# Swaps in a Minibinder Against a DJ-1 Family Protein

The target is a DJ-1 family protein from the Terrabacteria group, and the sequence shown may be only one domain of it.

Target: MEASIFLADGVEECEALLVVDLCRRAGIEIQTVAVNDRSGEAARTIHSSHKVSIICDTHLDDYQTAGEKILVVPGGLPGVNNLKANQKLSEILKAQGASAGRLAAVCAGPTVLGNLGLLDGKRATVFPGFDDGLGAAKYEDVPTVVDGQVITGRALGAGIEFALQIVTALRDKETAAKVAKQIVYPAIG

Starting binder, a minibinder: QFSYNYLFALWEDFYEAIENGDVEAVEETAEELLEYLESFGNPGFYYFIEYIYEELEEFREELEANQ

Co-folded model of the target and the binder:
């Protein structure tokens, strides 16, 4: 498993699914991980900010750290608040930050990383107005920022660019450009 | 001036009130959340505002069903 993306109730569904879609177009092995305190088969189903039910590939209780190249935190304010409340996820994200692996977050998602100190001293973007949630990050109001291990995206409007930065990091710019053409996304450079 | 940390604190109070079934606290915290978010006129808050209204409505429906 190369990438995992964490979905709680209240997630911004498009921010999460754009990453999944574009990574899979690039041949990147990515799983969706349900984050909640429910048990049984139903625990893999989460309900997005806009009332879309998503059956995730697995649940956090069954999640096994497998040396993923990247861990991804989508936005959606209710979703982000639920992610912050999960201690097991917090430990997984901190362990990734202490490793050679990458972290990516979009919209309100960067505040999850900021709350854990994982953005301290790094350049990062976030949903406009949420920069006090980044800890000691160097805030930039741009669509995406890549600084070392960390990739951040500003909001849903940058969702495709954010996903293409992940593809670039895990493959290369040529692969990201091929995916952009497949989805008829204008070349940016 | 908008503060995400303050917004998150209001959200925690609202969520805790719902979990405790504290009707007065749910209504009060929902009002504080909505007033705060609406005061900035930021269209990026629209879906979160709608989410709060729906959570409040679901809480009211559950309360009514348990009478």
């Amino acid at each position: 498993m190369e990438a995992s993306i964490f979905l709680a109730d209240g997630v911004e569904e498009c921010e999460a699914l754009l990453v999944v879609d574009l990574c899979r177009r690039a041949g990147i092995e990515i799983q969706t991980v349900a984050v909640n305190d429910r048990s049984g088969e139903a625990a893999r189903t989460i309900h997005s900010s806009h009332k879309v039910s998503i059956i995730c590939d697995t649940h956090l209780d069954d999640y096994q750290t497998a040396g993923e190249k990247i861990l991804v935190v989508p936005g959606g304010l209710p979703g982000v608040n639920n992610l912050k409340a999960n201690q097991k996820l917090s430990e997984i994200l901190k362990a990734q930050g202490a490793s050679a692996g990458r972290l990516a977050a979009v919209c309100a998602g960067p505040t999850v990383l900021g709350n854990l100190g994982l953005l301290d001293g790094k350049r990062a973007t976030v949903f406009p107005g949420f920069d006090d949630g980044l800890g000691a990050a160097k805030y930039e109001d741009v669509p995406t920022v890549v600084d070392g291990q960390v990739i951040t995206g500003r909001a849903l409007g940058a969702g495709i660019e954010f996903a293409l930065q992940i593809v670039t990091a895990l493959r290369d710019k040529e692969t990201a450009a091929k995916v952009a053409k497949q989805i008829v996304y204008p070349a940016i450079g | 001036q908008f503060s995400y940390n303050y917004l998150f604190a209001l959200w925690e109070d609202f969520y805790e009130a719902i979990e405790n079934g504290d009707v007065e606290a749910v209504e009060e915290t929902a009002e504080e959340l909505l007033e705060y978010l609406e005061s900035f006129g930021n269209p990026g808050f629209y879906y979160f505002i709608e989410y709060i209204y729906e959570e409040l409505e679901e809480f009211r429906e559950e309360l009514e069903a348990n009478q």

Every structure and every outcome below is computed: a model's prediction decides each result, and no assay has tested any of it.

## G44V and F48V

Q: How would binding to the target shift if the binder took on G44V and F48V, both on helix 3?

A: It would probably strengthen, and by a large margin, so this variant becomes the working design. Gly44 hardly meets the target's Phe127, while Val44 sits firmly against it. Phe48 lies on the target's Leu77 and Pro78; the smaller Val48 keeps only Leu77. Nearby, the binder's Tyr47 now reaches Pro78 and the backbone of Leu77, and Glu50 forms a salt bridge with the target's Lys51. Perhaps less bulk at 48 lets its neighbors settle closer, but the two swaps are not separated.

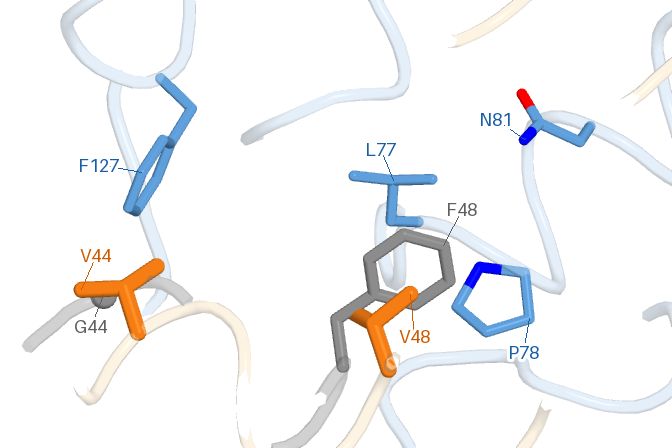
The binder's G44V and F48V, old side chains in gray and new ones in orange, with the target's Leu77, Pro78, Asn81 and Phe127 in blue. The close-ups each come from a single predicted structure, whose polar contacts are dashed; only those that persist from model to model count as bonds in the text.

## F8K and E50K

Q: Relative to the working design, would F8K on helix 1 and E50K on helix 3 be expected to raise or lower binding to the target?

A: Lower it, most likely, and steeply; the working design stays. Phe8 rests on the target's Asn81 and Lys84, whereas Lys8 only grazes Lys84 and Asn115. Glu50 gives up its salt bridge with the target's Lys51 when it becomes Lys50, which holds no steady contact. The likely reason is charge: both swaps bring a positive side chain to a place where the target already offers a lysine. Which one costs more is not shown.

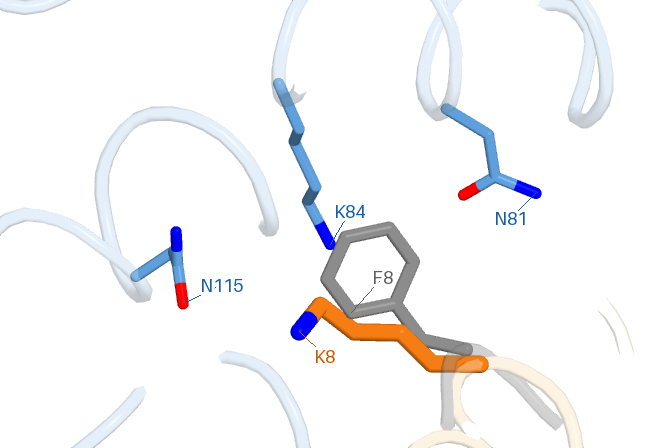
The binder's F8K beside the target's Asn81, Lys84 and Asn115.

## E50A and Y51E

Q: Predict the consequence of E50A and Y51E, neighbors on helix 3, for target engagement.

A: Probably much weaker engagement, so the pair is not kept. Ala50 cannot make the salt bridge that Glu50 has with the target's Lys51. Glu51 does make one with that same lysine, but it replaces Tyr51, which lies against the target's Gly10 and Pro78. The charge is moved rather than lost, so the missing aromatic surface may be what hurts, though the variant cannot prove it.

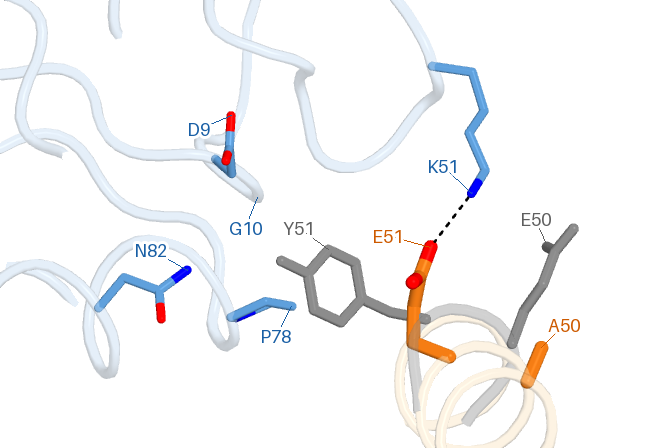
The binder's E50A and Y51E near the target's Asp9, Gly10, Lys51, Pro78 and Asn82.

## Y4M

Q: How would binding to the target shift if the binder took on Y4M, near the start of helix 1?

A: It would probably strengthen, by a plain margin, and Met4 enters the working design. Tyr4 hydrogen-bonds to the target's Asn81 and Lys84 and touches Thr111 and Phe130. Met4 drops those hydrogen bonds, keeps Thr111 and Phe130, and adds Leu77; the backbone hydrogen bond to Asp132 survives. A flexible, greasy side chain plausibly suits this largely apolar patch better than a polar hydroxyl does.

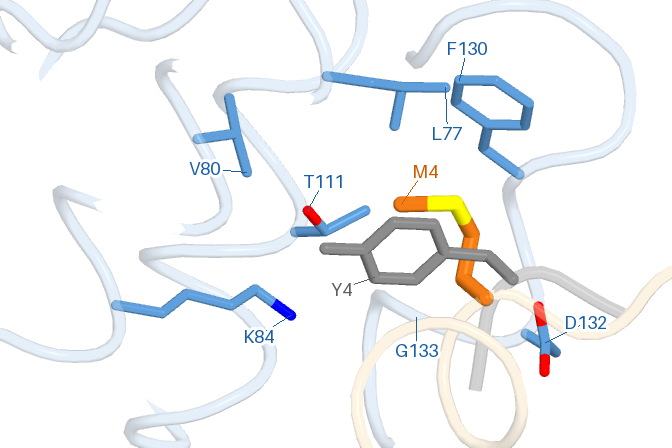
The binder's Y4M with the target's Leu77, Val80, Lys84, Thr111, Phe130, Asp132 and Gly133.

## W11F and Y15I

Q: Relative to the working design, would W11F and Y15I, both on helix 1, be expected to raise or lower binding to the target?

A: Lower it, most likely, and by a lot; the working design is unchanged. Trp11 covers the target's Leu77, Pro78 and Asn81, but Phe11 holds only Asn81. Tyr15 has a faint touch on Asn81 and Asn82, which Ile15 loses. Contacts from the binder's Tyr47 and Tyr51 thin out as well. Less aromatic surface is a reasonable explanation, but the blame cannot be divided between the swaps.

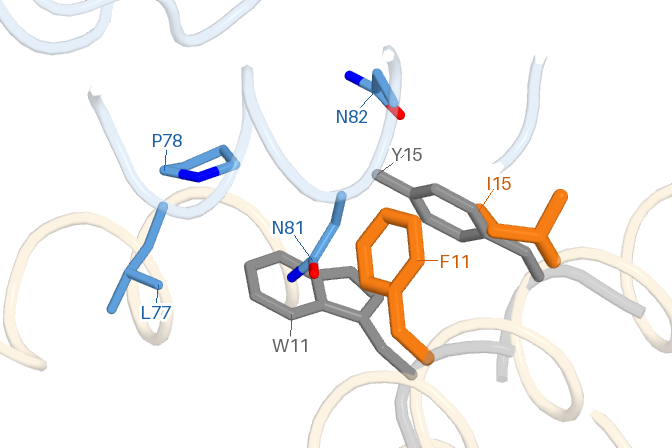
The binder's W11F and Y15I with the target's Leu77, Pro78, Asn81 and Asn82.

## W11Y and Y51M

Q: Predict the consequence of W11Y on helix 1 and Y51M on helix 3 for target engagement.

A: Probably weaker engagement, and the variant is set aside. Tyr11 keeps the target's Asn81 and gains a hydrogen bond to Asn82, but loses Leu77 and Pro78. Met51 stays on Gly10 and Pro78 and even adds Asp9. Since position 51 keeps its contacts, the lost apolar cover at 11 is the likelier cause, though the swaps were made together.

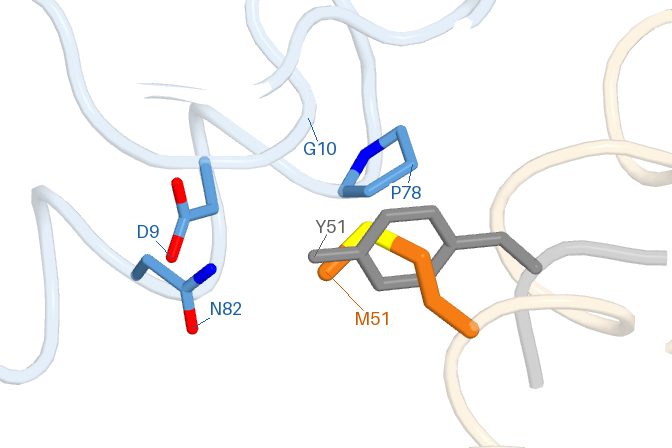
The binder's Y51M with the target's Asp9, Gly10, Pro78 and Asn82.

## F2S and E54I

Q: How would binding to the target shift if the binder took on F2S, in the loop before helix 1, and E54I, on helix 3?

A: It would likely weaken a great deal, so neither swap is carried forward. Phe2 lies on the target's Phe130; Ser2 turns to Asp132 instead, hydrogen-bonding to its backbone. Ile54 still touches the target's Lys51 but cannot form the salt bridge Glu54 has. The binder's Met4 also loses Leu77. One swap removes a ring and the other a charge, and either loss could matter.

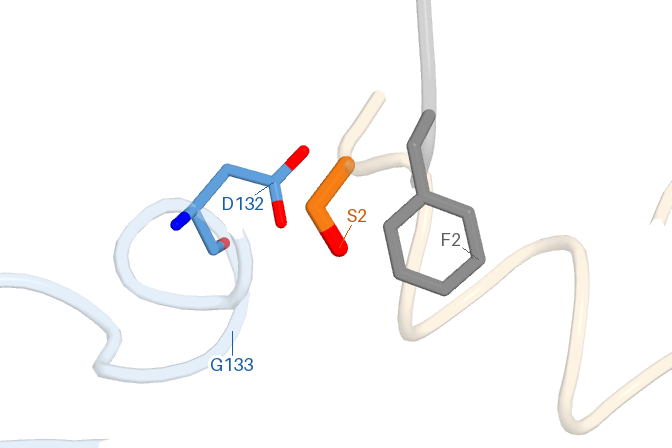
The binder's F2S with the target's Asp132 and Gly133, the old binder laid onto the new pose.

## W11L

Q: Relative to the working design, would W11L on helix 1 be expected to raise or lower binding to the target?

A: Lower it, most likely, and sharply; Trp11 stays. Leu11 is greasy too, yet it keeps only the target's Asn81 and loses Leu77 and Pro78. Being apolar seems not to be enough here: leucine is smaller than tryptophan and has no flat ring to spread over the surface.

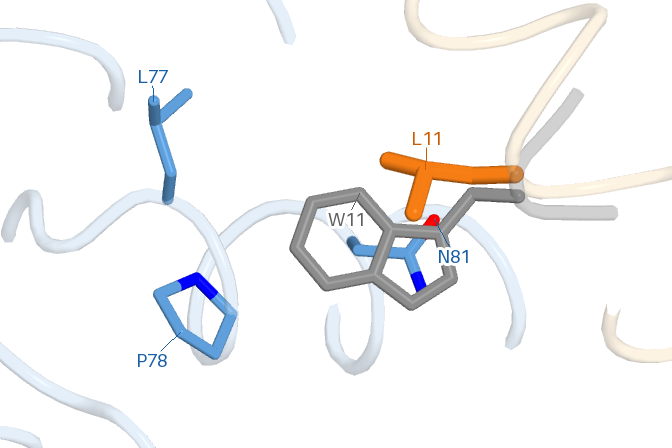
The binder's W11L with the target's Leu77, Pro78 and Asn81.

## F45L

Q: Predict the consequence of F45L, on helix 3, for target engagement.

A: Probably weaker engagement, and the working design keeps Phe45. That ring lies against the target's Leu77 and Phe130. Leu45 has only a slight touch on Leu77 and none on Phe130, presumably because it is smaller and lacks the ring.

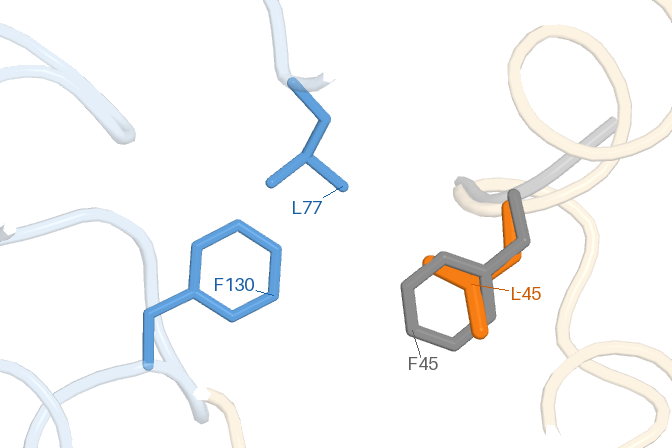
The binder's F45L with the target's Leu77 and Phe130.

## F2N

Q: How would binding to the target shift if the binder took on F2N, in the leading loop?

A: It would likely weaken, so Phe2 remains. Asn2 leaves the target's Phe130 and hydrogen-bonds to the backbone of Asp132, much as Ser2 does. The binder's Met4 loses Leu77, Thr111 and its backbone hydrogen bond to Asp132, gaining only Gly133. A polar side chain appears to be a poor exchange for the apolar contact with Phe130.

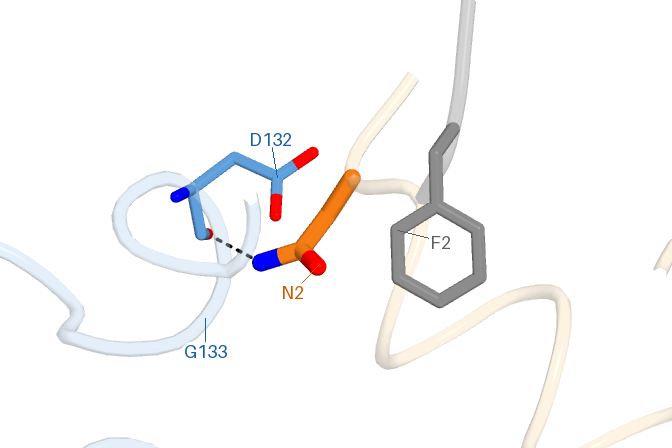
The binder's F2N with the target's Asp132 and Gly133, the old binder laid onto the new pose.

## Y51L

Q: Relative to the working design, would Y51L on helix 3 be expected to raise or lower binding to the target?

A: Lower it, most likely, and heavily; Tyr51 is retained. Leu51 still meets the target's Pro78 but no longer Gly10. The likely reason is size, since leucine is shorter than tyrosine and has no ring.

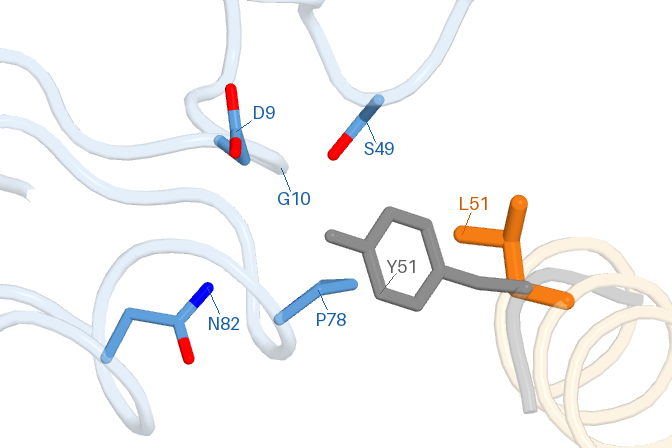
The binder's Y51L with the target's Asp9, Gly10, Ser49, Pro78 and Asn82.

## F2E and Y15I

Q: Predict the consequence of F2E in the leading loop and Y15I on helix 1 for target engagement.

A: Probably far weaker engagement, and the working design stands. The model does not settle on a reliable placement for this variant, so its new contacts cannot be read. What is at stake is Phe2's contact with the target's Phe130 and Tyr15's light touch on Asn81 and Asn82. A charged Glu2 would be expected to sit badly against Phe130, but the share owed to each swap is unknown.

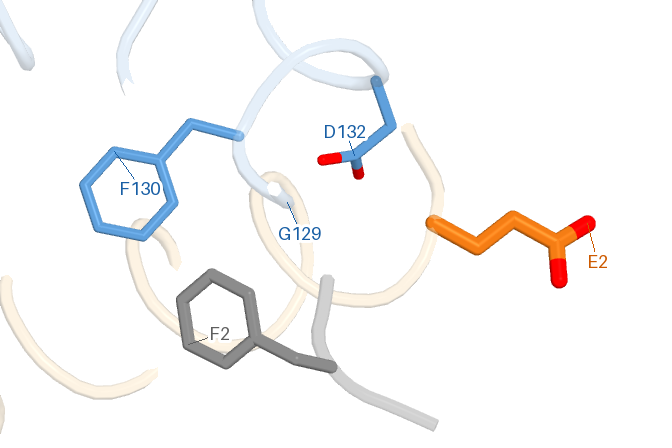
The binder's F2E near the target's Gly129, Phe130 and Asp132, the variant laid onto the earlier design's pose.

## L7Q and E64A

Q: How would binding to the target shift if the binder took on L7Q, on helix 1, and E64A, far along helix 3?

A: It would probably strengthen, by a plain margin, and both swaps join the working design. Leu7 rests on the target's Leu77; Gln7 does the same and adds a hydrogen bond to Asn81. Position 64 has no steady contact before or after. The new bond at 7 is the visible candidate for the gain, but E64A could contribute in a way the contacts don't show.

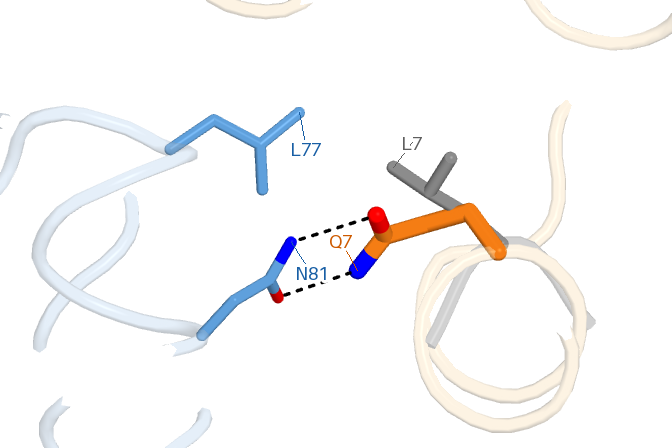
The binder's L7Q with the target's Leu77 and Asn81.

## Y47D

Q: Relative to the working design, would Y47D on helix 3 be expected to raise or lower binding to the target?

A: Neither; it would likely leave binding about unchanged, and the working design keeps Tyr47. The tyrosine lies against the target's His50, while Asp47 hydrogen-bonds to that same histidine. One kind of contact seems to make up for the other.

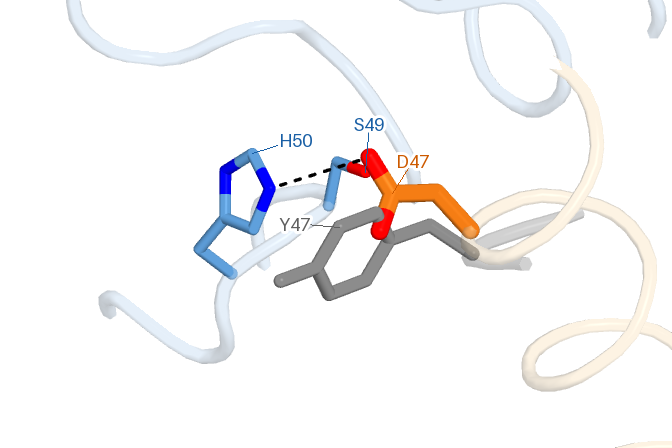
The binder's Y47D with the target's Ser49 and His50.

## W11F

Q: Predict the consequence of W11F alone, on helix 1, for target engagement.

A: Probably no real change in engagement, so Trp11 stays by default. Phe11 keeps the target's Asn81 and gives up Pro78, while the binder's Tyr15 now settles on Ala85. Phenylalanine is still an apolar ring, which may be enough. The earlier steep loss paired this swap with Y15I and came before Gln7 was in place, so either difference could matter.

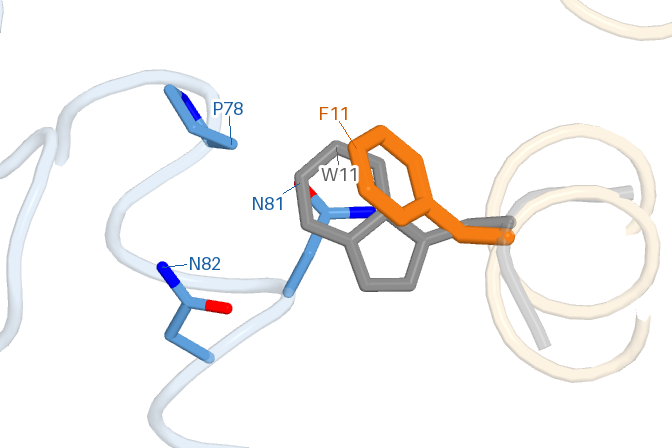
The binder's W11F with the target's Pro78, Asn81 and Asn82.

## W11H

Q: How would binding to the target shift if the binder took on W11H at that same helix 1 position?

A: It would likely weaken, and the swap is dropped. His11 stays on the target's Asn81 and adds a hydrogen bond to it, but loses Pro78. Phe11 loses Pro78 too without a predicted penalty, so the polarity of histidine's ring is the likelier problem.

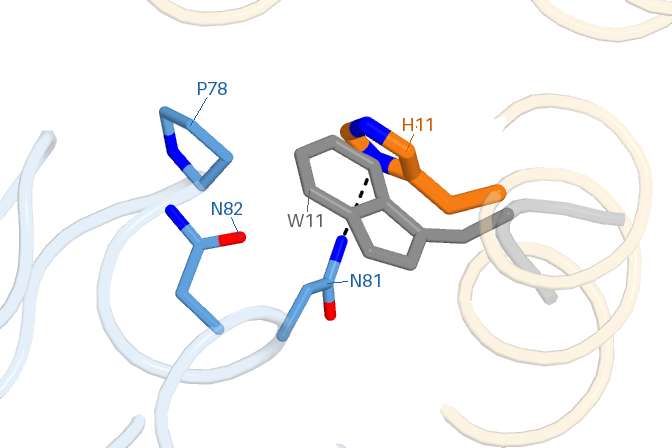
The binder's W11H with the target's Pro78, Asn81 and Asn82.

## E54D

Q: Relative to the working design, would E54D on helix 3 be expected to raise or lower binding to the target?

A: Neither; binding would likely stay about the same, and Glu54 is kept. Asp54 is one carbon shorter but carries the same negative charge, and it still forms the salt bridge with the target's Lys51.

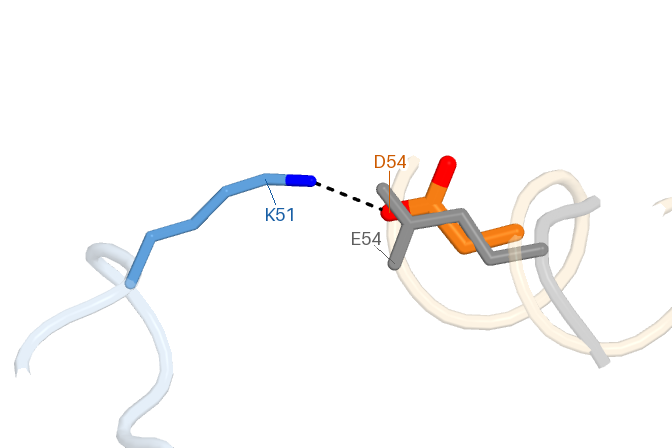
The binder's E54D with the target's Lys51.

## E19K and I52V

Q: Predict the consequence of E19K on helix 1 and I52V on helix 3 for target engagement.

A: Probably much weaker engagement, so the working design is left as it was. Neither position holds a steady contact with the target before or after, so the contacts do not explain the drop, nor say which swap is responsible.

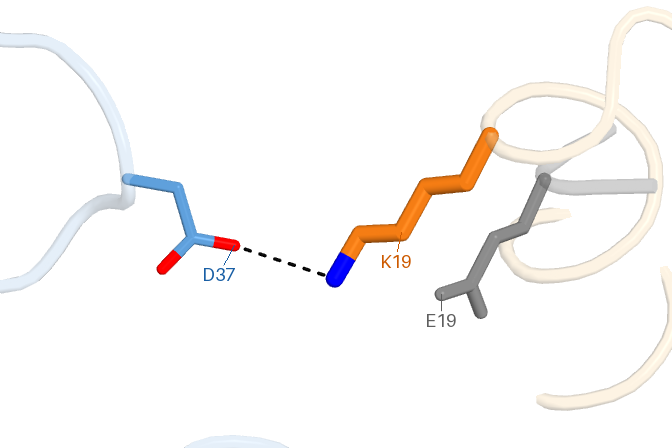
The binder's E19K with the target's Asp37.

## The final design

The best design overall is the one carrying G44V, F48V, Y4M, L7Q and E64A, and it is predicted to bind far more strongly than the starting binder.

Final binder: QFSMNYQFALWEDFYEAIENGDVEAVEETAEELLEYLESFGNPVFYYVIEYIYEELEEFREELAANQ

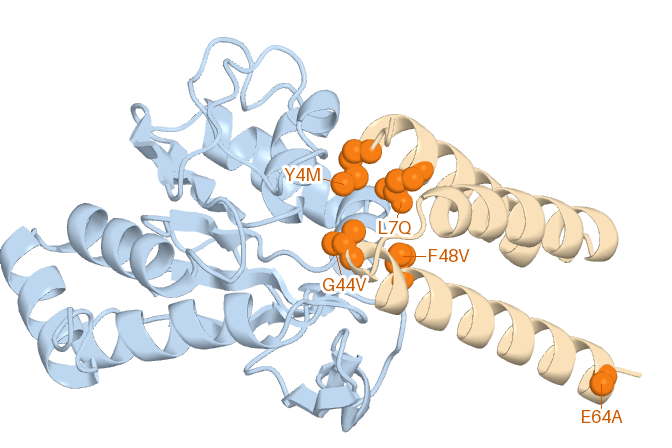
The whole final complex, target in pale blue and binder in pale orange, with the side chains that differ from the start as orange spheres.

## What this target wants from a binder

The predictions favor a greasy, ring-rich face with acids at one edge. Phe2 and Phe45 meet the target's Phe130, and the replacements tried at either position all come with a predicted loss. Met4 serves the same region better than tyrosine. Position 11 wants an apolar ring: Trp or Phe, with leucine and histidine falling short, and tyrosine doubtful because it was tried only alongside Y51M. Tyr51 is worth keeping, as leucine alone costs a great deal.

Around the target's Lys51, the predictions favor negative charge. At 54, Glu and Asp serve equally. Glu50 looks useful too, though it was only ever replaced together with another residue. Position 47 is forgiving, accepting Tyr or Asp beside His50.

Gln7, which pairs an apolar contact with a hydrogen bond to Asn81, and valines at 44 and 48 also look favorable, with the caution that each arrived in company.

What to avoid is polar or charged side chains in place of Phe2, and probably lysine near the target's own Lys51 and Lys84. Care is also due away from the interface, since E19K with I52V is predicted to be costly for reasons the contacts do not reveal.